# Shaping a nanobody against ribonuclease P protein component 1

The target is ribonuclease P protein component 1 from Candidatus Woesearchaeota: MSCNMPLVEQLLRGELIGLHARVVSSRNSYNAGIEGRVVYETRNTLTIQHGGREKRIIKKNCVLEFEFKNRRVIIKGDWLVARPEERTKSRVKLVK

The starting nanobody, numbered sequentially along its chain, is: EVQLVESGGGLVQAGGSLRLSCVASGITLSDDTLAWYRQPPGNERDWVATIIEGEPFYADSVKGRFTVSRDNAKNTLYLQMNSLEPEDTATYYCWDQDYDIWGQGTLVTVSS

A model of the two together, with the target as the first chain:
Amino acid sequence: MSCNMPLVEQLLRGELIGLHARVVSSRNSYNAGIEGRVVYETRNTLTIQHGGREKRIIKKNCVLEFEFKNRRVIIKGDWLVARPEERTKSRVKLVK
Amino acid sequence: EVQLVESGGGLVQAGGSLRLSCVASGITLSDDTLAWYRQPPGNERDWVATIIEGEPFYADSVKGRFTVSRDNAKNTLYLQMNSLEPEDTATYYCWDQDYDIWGQGTLVTVSS
């Protein structure tokens, strides 16, 4: 029997551009409440289209809620810290 | 069968405290993501607090007033709610991300 990766691991290794994301918690409350479609990604940031404006979010020290495969997925933004091409190509699991 | 059962809700005056419990059966609460959400009357379910790998995180509206914790021996997730405000009135739900299961909810009513 093949085992599917847990949904969280699928998200962490997958393309984030196009997904709906919400910053539900941030160490600095400046970014809390930002919500929208992810439109760009770098090693340390996500850019979210929020209310018609692009908001750049630092991945570290936040908690993100994604809509992914019709499910709610909560992750730490710290787990996304990698260049997009490396994060999506990694063969090493980030979570057990 | 896996289920989560919340308890501890009730009527409380503003400024008061309540402790909510969420008891899991059919699973052992893991180190994975566990969360509390709430649904105010006539509104959508909204995020309150999360434990991710033992580390707690809170919505800005509840920071400093609410504390999420777990007791592995009792297979229970807790939400300690202090300095309650009328805006905290809602049905509170626990959620286990790995199993994608919700409890039935426990109603908290905060009167002025």

All structures and binding outcomes here come from computation, and none has been measured.

## 1. Positions 57 and 100

Problem: Is the F57→W/D100→N variant predicted to bind less well than the reference, the best design so far (here the starting nanobody)?

Solution: No, better binding is predicted, and it becomes the reference. In CDR2, F57 lies against target V63 and K76, whereas the larger tryptophan spans S25, R27, N61, C62 and V63. In CDR3, N100 trades a salt bridge with target R71 for a hydrogen bond. Binder E53 also gains a salt bridge to target K76 and a hydrogen bond to W79. Broader coverage may help, but neither mutation can be credited alone.

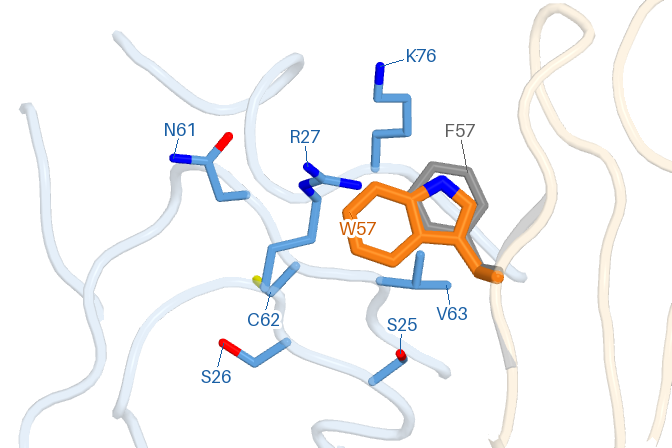
F57→W, old side chain gray and new orange, with target S25, R27, N61, V63 and K76 in blue. Each close-up shows one of several predicted models, with close polar atoms joined by dashes; a bond that most other predictions lack is treated as absent in the text.

## 2. Positions 32 and 57

Problem: Is the D32→K/W57→L variant predicted to bind more tightly than the reference?

Solution: No, far less tightly by prediction, with no reliable placement on the target. D32 in CDR1 only grazes target W79, while W57 covers a wide patch. Leucine may be too small for that patch, though the lysine could share the blame.

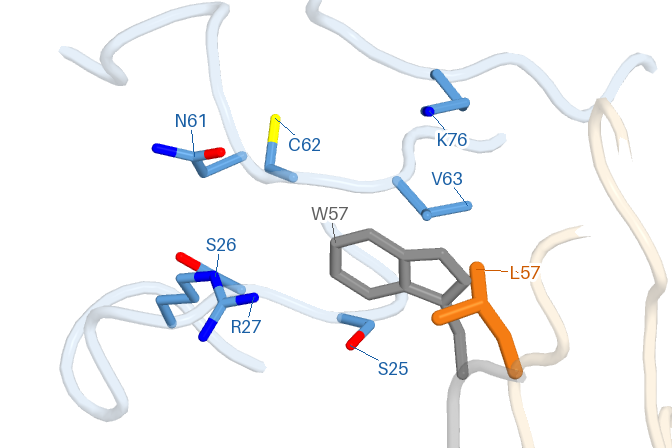
W57→L beside target S25, R27, N61, C62 and V63.

## 3. Position 32

Problem: Could D32→H cost the binder some of its predicted grip?

Solution: No, the modelled grip tightens, and this variant becomes the reference. Histidine removes a negative charge and makes no lasting contact, where aspartate brushed target W79. Binder E53 now also rests against target K76, but the contacts do not clearly explain the gain.

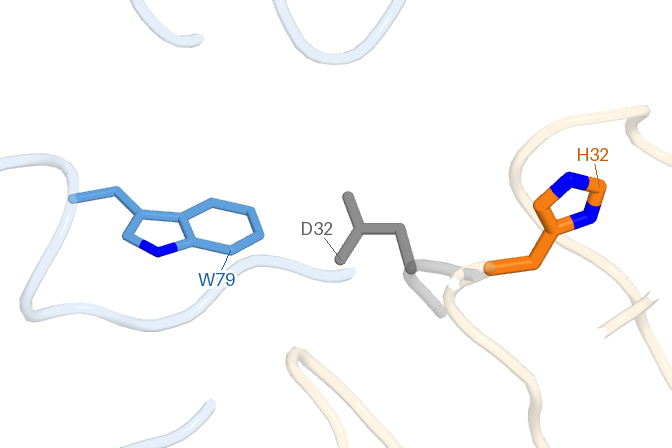
D32→H near target W79.

## 4. Position 97

Problem: True or false: the Q97→M variant and the reference are predicted to bind about equally?

Solution: False; the variant is predicted to bind far worse and cannot be positioned with confidence. Q97 in CDR3 touches target V8 and I74 and hydrogen-bonds to the I74 backbone. Methionine is similar in length but lacks the amide, which suggests that this hydrogen bond is an anchor.

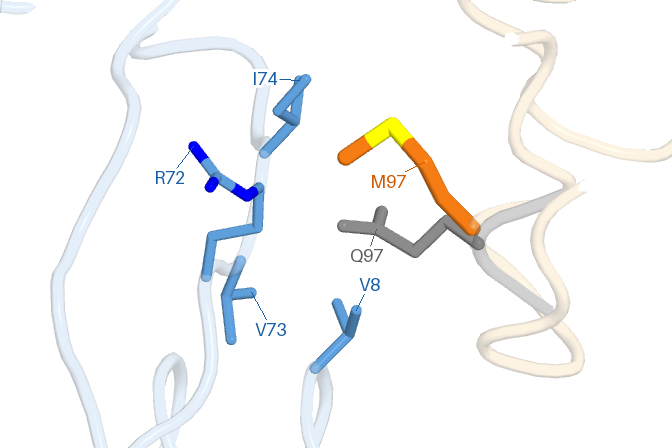
Q97→M, laid onto the reference pose, with target V8, V73 and I74.

## 5. Positions 52, 57 and 58

Problem: Would you keep the I52→V/W57→Y/Y58→K variant or drop it?

Solution: Drop it; predicted binding suffers. All three CDR2 positions lose something. The shorter V52 keeps target K76 and W79 but misses I75, Y57 retains only target S25 and V63, and K58 lacks the hydrogen bond that the Y58 backbone makes to target S25. Any of these losses could contribute.

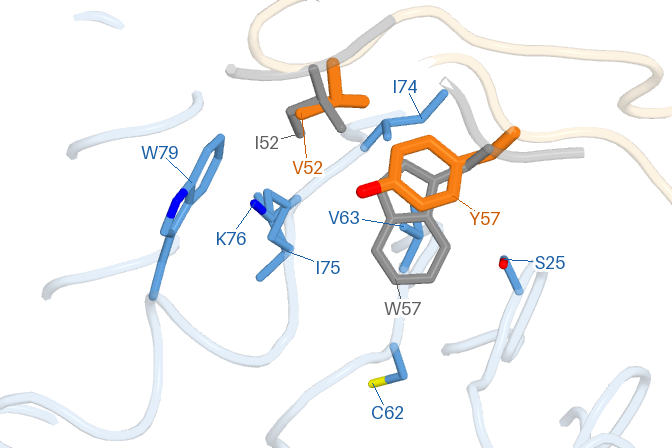
W57→Y and I52→V with target S25, V63, I75, K76 and W79.

## 6. Position 100

Problem: Should I prioritize N100→K when choosing which binders to make?

Solution: No; computed binding falls sharply. Lysine still touches target R71, as asparagine does, and also reaches L7, while binder W95 loses target I74. A positive side chain beside an arginine is probably repelled, outweighing the added contact.

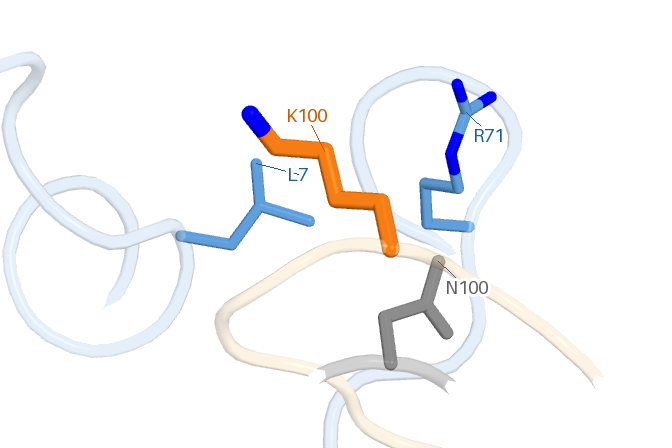
N100→K with target L7 and R71.

## 7. Positions 53 and 100

Problem: Is E53→I/N100→Q expected to weaken binding?

Solution: Yes, much weaker binding is expected. Isoleucine in CDR2 still meets target W79 but can form neither glutamate's hydrogen bond to it nor the salt bridge to K76. The longer Q100 leaves target R71 for L7. Two sites change partners or bonds at once, so their costs cannot be separated.

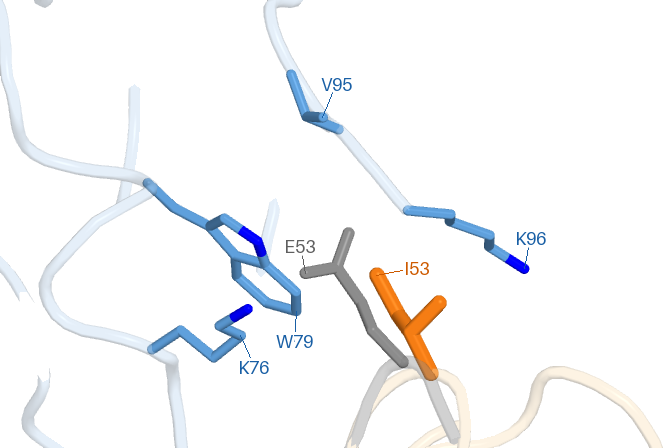
E53→I with target K76 and W79.

## 8. Positions 31, 35 and 56

Problem: Is the D31→N/A35→V/P56→T variant computed to bind more tightly than the reference?

Solution: Yes, more tightly in the prediction, and it becomes the reference. Position 31 in CDR1 makes no lasting contact before or after, V35 skims target I74 as alanine did, and T56 in CDR2 newly grazes target R27. Binder Y37 and W95 even lose target I74. The contacts leave this gain unexplained.

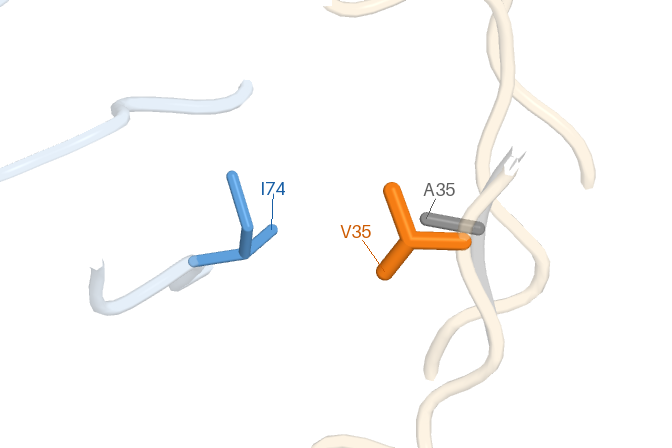
A35→V beside target I74.

## 9. Position 53

Problem: Could E53→F loosen the binder's modelled grip?

Solution: Yes, the modelled grip loosens greatly. Phenylalanine gives up the bonds to target K76 and W79 and settles against P6, L94 and V95. The binder shifts, and its framework Y37 loses target E65 and R72. New hydrophobic contacts apparently cannot replace a charge pair that helps hold the pose.

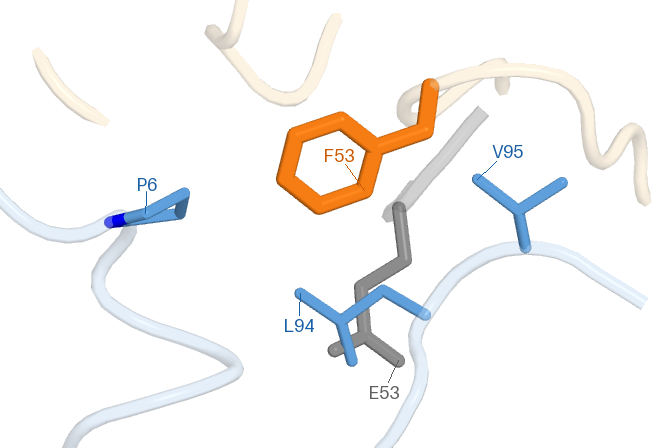
E53→F, with the old binder laid onto the new pose, near target P6, L94 and V95.

## 10. Positions 34, 57 and 100

Problem: True or false: L34→N/W57→F/N100→D leaves predicted binding about the same?

Solution: False; the variant is predicted to bind far worse. D100 restores the salt bridge to target R71, but F57 covers only target S25 and V63, and binder Y58 loses its backbone bond to S25. Position 34 in CDR1 stays off the target, though a polar residue there could unsettle the nanobody's core. The salt bridge does not rescue this combination.

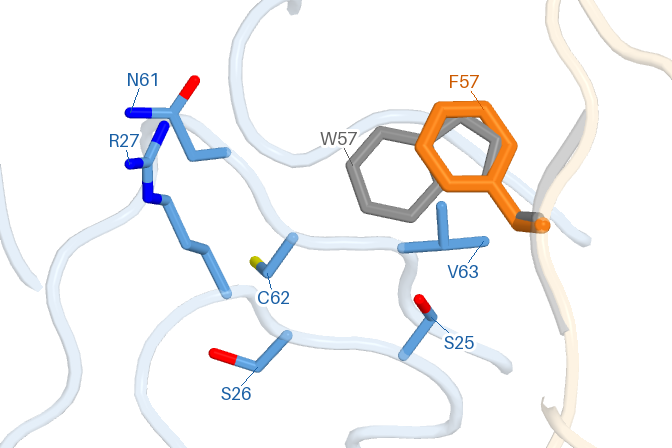
W57→F with target S25, S26, R27, N61, C62 and V63.

## 11. Positions 32, 53 and 100

Problem: Would you keep or drop the H32→Y/E53→S/N100→P variant?

Solution: Drop it; computed binding suffers badly. Y32 finds target L94, but the small, neutral S53 loses K76 and merely brushes W79 and V95. P100 touches target R71 without asparagine's hydrogen bond. The lost polar bonds plausibly outweigh the new aromatic contact.

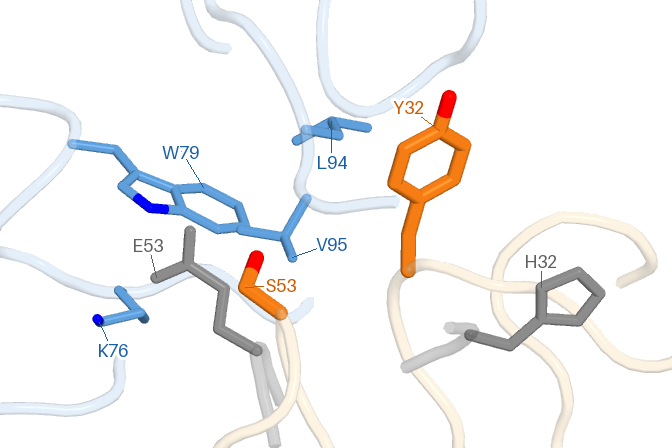
E53→S and H32→Y with target K76, W79, L94 and V95.

## 12. Positions 50 and 52

Problem: Should I prioritize T50→D/I52→Q?

Solution: No; predicted binding drops steeply, and no dependable binding arrangement emerges. In the reference's CDR2, T50 grazes target I74, and I52 nestles against I75, K76 and W79. Placing a charge and an amide against this largely hydrophobic surface probably costs water contacts without repayment.

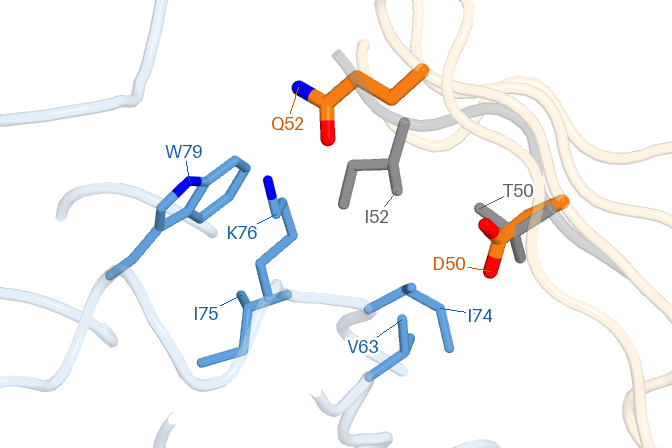
I52→Q and T50→D, laid onto the reference pose, with target I74, I75, K76 and W79.

## 13. Position 59

Problem: Is the A59→G variant predicted to bind less well than the reference?

Solution: No, comparable binding is predicted, and the reference stands. Either residue at this CDR2 position makes only glancing contact with target V24, so the methyl group seems dispensable. A new hydrogen bond from the binder's R45 backbone to target R72 brings no evident benefit.

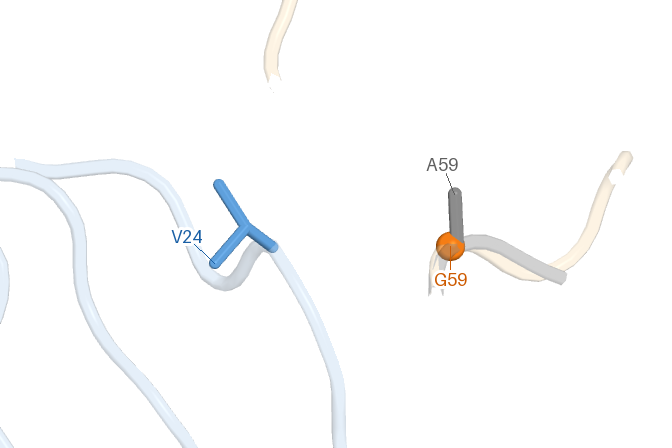
A59→G near target V24.

## 14. Positions 50 and 56

Problem: Is the T50→I/T56→N variant expected to bind more tightly than the reference?

Solution: No, it is predicted to bind less tightly. I50 presses against target I74, which threonine only skimmed, and N56 still grazes target R27. However, binder Y37 moves its hydrogen bond from target E65 to R72, and binder Q97 loses target V8. The added bulk may fill one spot while displacing useful contacts elsewhere.

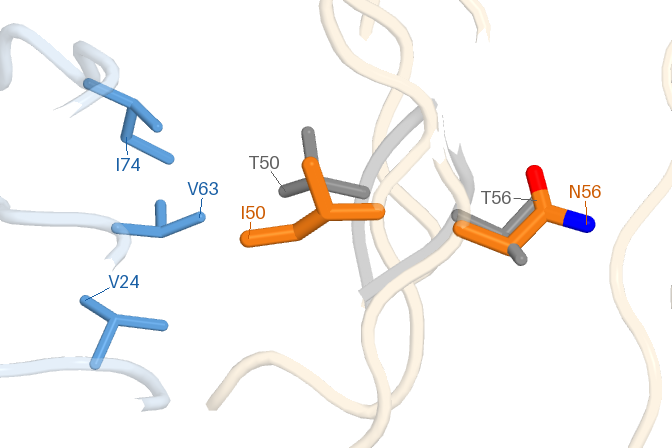
T50→I and T56→N with target V24, V63 and I74.

## 15. Positions 57, 97 and 100

Problem: Could W57→F/Q97→R/N100→P cost the binder some of its modelled grip?

Solution: Yes, much of its predicted grip, leaving its placement uncertain. The mutations remove the broad W57 ring and both amides that hydrogen-bond to the target, at the I74 backbone and R71. Arginine also adds positive charge near a basic target strand. No single cause can be picked out.

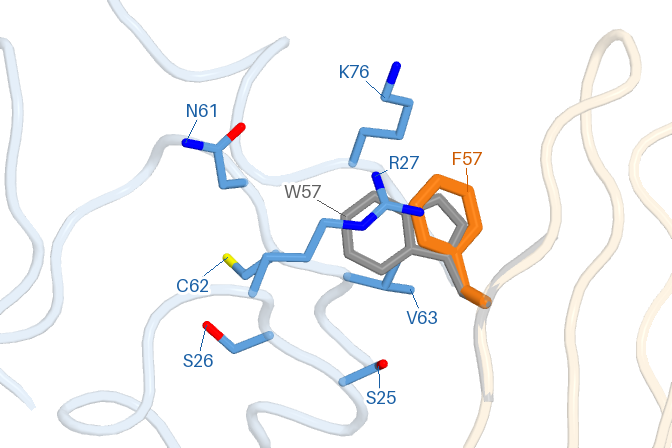
W57→F, laid onto the reference pose, with target S25, R27, N61 and V63.

## 16. Position 55

Problem: True or false: the E55→P variant and the reference are expected to bind about equally?

Solution: False; the variant is computed to bind far worse, with no trustworthy position on the target. E55 in CDR2 supplies a second salt bridge to target K76. Proline removes that charge and constrains the backbone, so lost attraction, a distorted loop or both could be responsible.

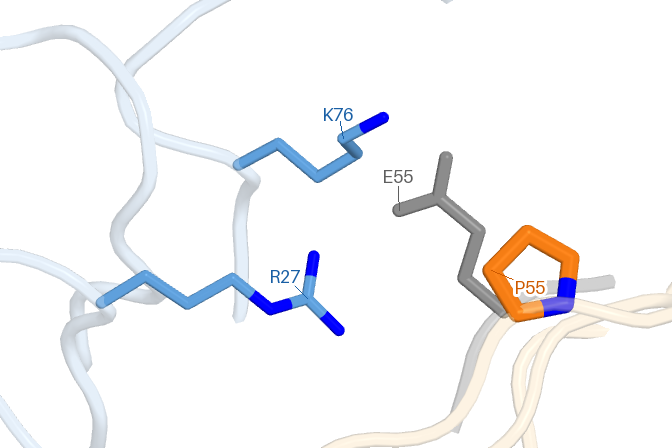
E55→P, laid onto the reference pose, with target R27 and K76.

## 17. Positions 31, 53 and 55

Problem: Would you keep the N31→K/E53→R/E55→D variant or drop it?

Solution: Drop it; predicted binding is much poorer. K31 stays clear of the target, and D55 preserves its salt bridge to target K76. R53 touches target W79 and L94 but no longer pairs with K76. Charge reversal beside that lysine is the likeliest cause, though this variant does not isolate it.

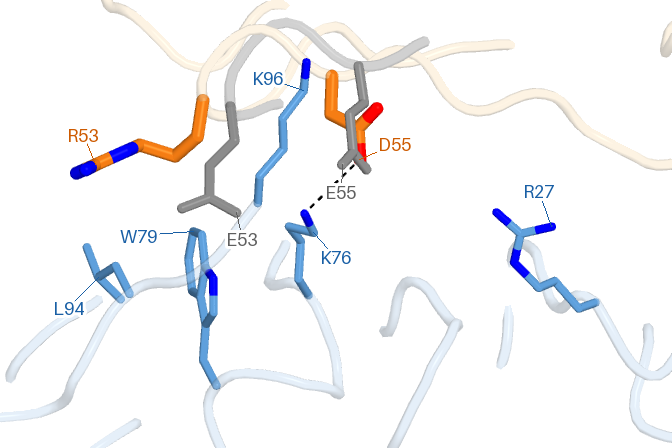
E53→R and E55→D with target K76, W79 and L94.

## 18. Positions 53 and 56

Problem: Should I prioritize E53→D/T56→I?

Solution: There is no particular reason to; predicted binding is about unchanged, and the reference stays. D53 loses the hydrogen bond to target W79 but still touches it and keeps the K76 salt bridge. I56 gives up a faint contact with target R27. This suggests that the negative charge at 53 matters more than its hydrogen bond.

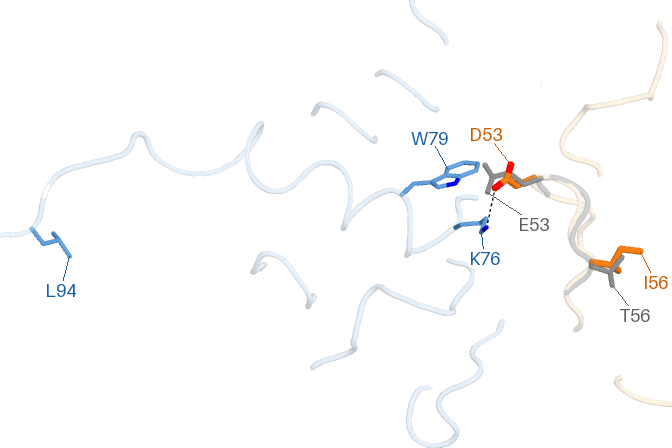
E53→D and T56→I with target K76, W79 and L94.

## 19. Positions 57, 58 and 95

Problem: Is the W57→L/Y58→M/W95→Y variant expected to bind less well than the reference?

Solution: Yes, far weaker binding is expected. L57 reaches only target V63 and K76, M58 lacks the backbone bond to target S25, and Y95 in CDR3 just brushes target R71 and R72, where tryptophan lay against R72. The binder shifts, perhaps because smaller side chains no longer brace it in both loops.

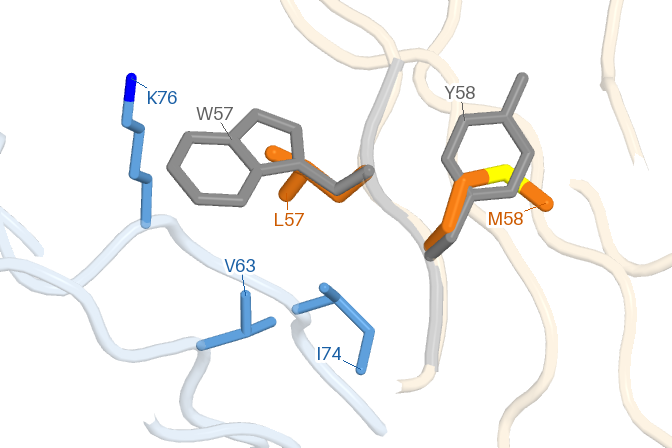
W57→L and Y58→M, with the old binder laid onto the new pose, near target V63, I74 and K76.

## What this target wants from a binder

The best design overall is variant 8, carrying D31→N/D32→H/A35→V/P56→T/F57→W/D100→N. It is predicted to bind far better than the start, with a confidently modelled interface.

Its sequence is: EVQLVESGGGLVQAGGSLRLSCVASGITLSNHTLVWYRQPPGNERDWVATIIEGETWYADSVKGRFTVSRDNAKNTLYLQMNSLEPEDTATYYCWDQDYNIWGQGTLVTVSS

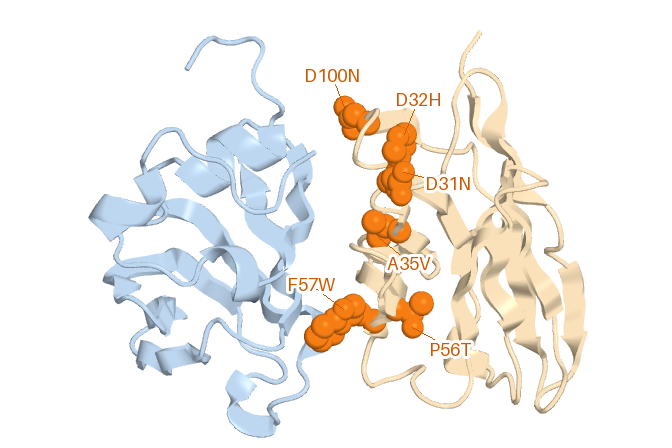
The final complex, target pale blue and binder pale orange, with side chains that differ from the start as orange spheres.

In the binder's CDR2, the predictions favor tryptophan at 57 across target S25–R27 and N61–V63, hydrophobic isoleucine at 52 against target I75, K76 and W79, and acidic residues at 53 and 55 flanking target K76. In CDR3, they favor glutamine at 97 for the target's I74 backbone and asparagine at 100 for target R71, although asparagine's advantage over aspartate is never isolated.

Aromatic binder residues complete the modelled interface: Y37 hydrogen-bonds to target E65, W47 covers target V24 and S25, the Y58 backbone bonds to S25, and W95 and W102 lie against target R72. Histidine is favored over aspartate at binder position 32 for unclear reasons, while 56 and 59 appear more forgiving.

The predictions argue against losing the acid at 53, proline at 55, methionine at 97 and lysine at 100. Smaller residues at 57 and the polar pair at 50 and 52 also fare poorly, though only as combined mutations. Extra hydrophobic contact is not favored when it comes at the expense of the polar bonds that appear to hold the binder in place.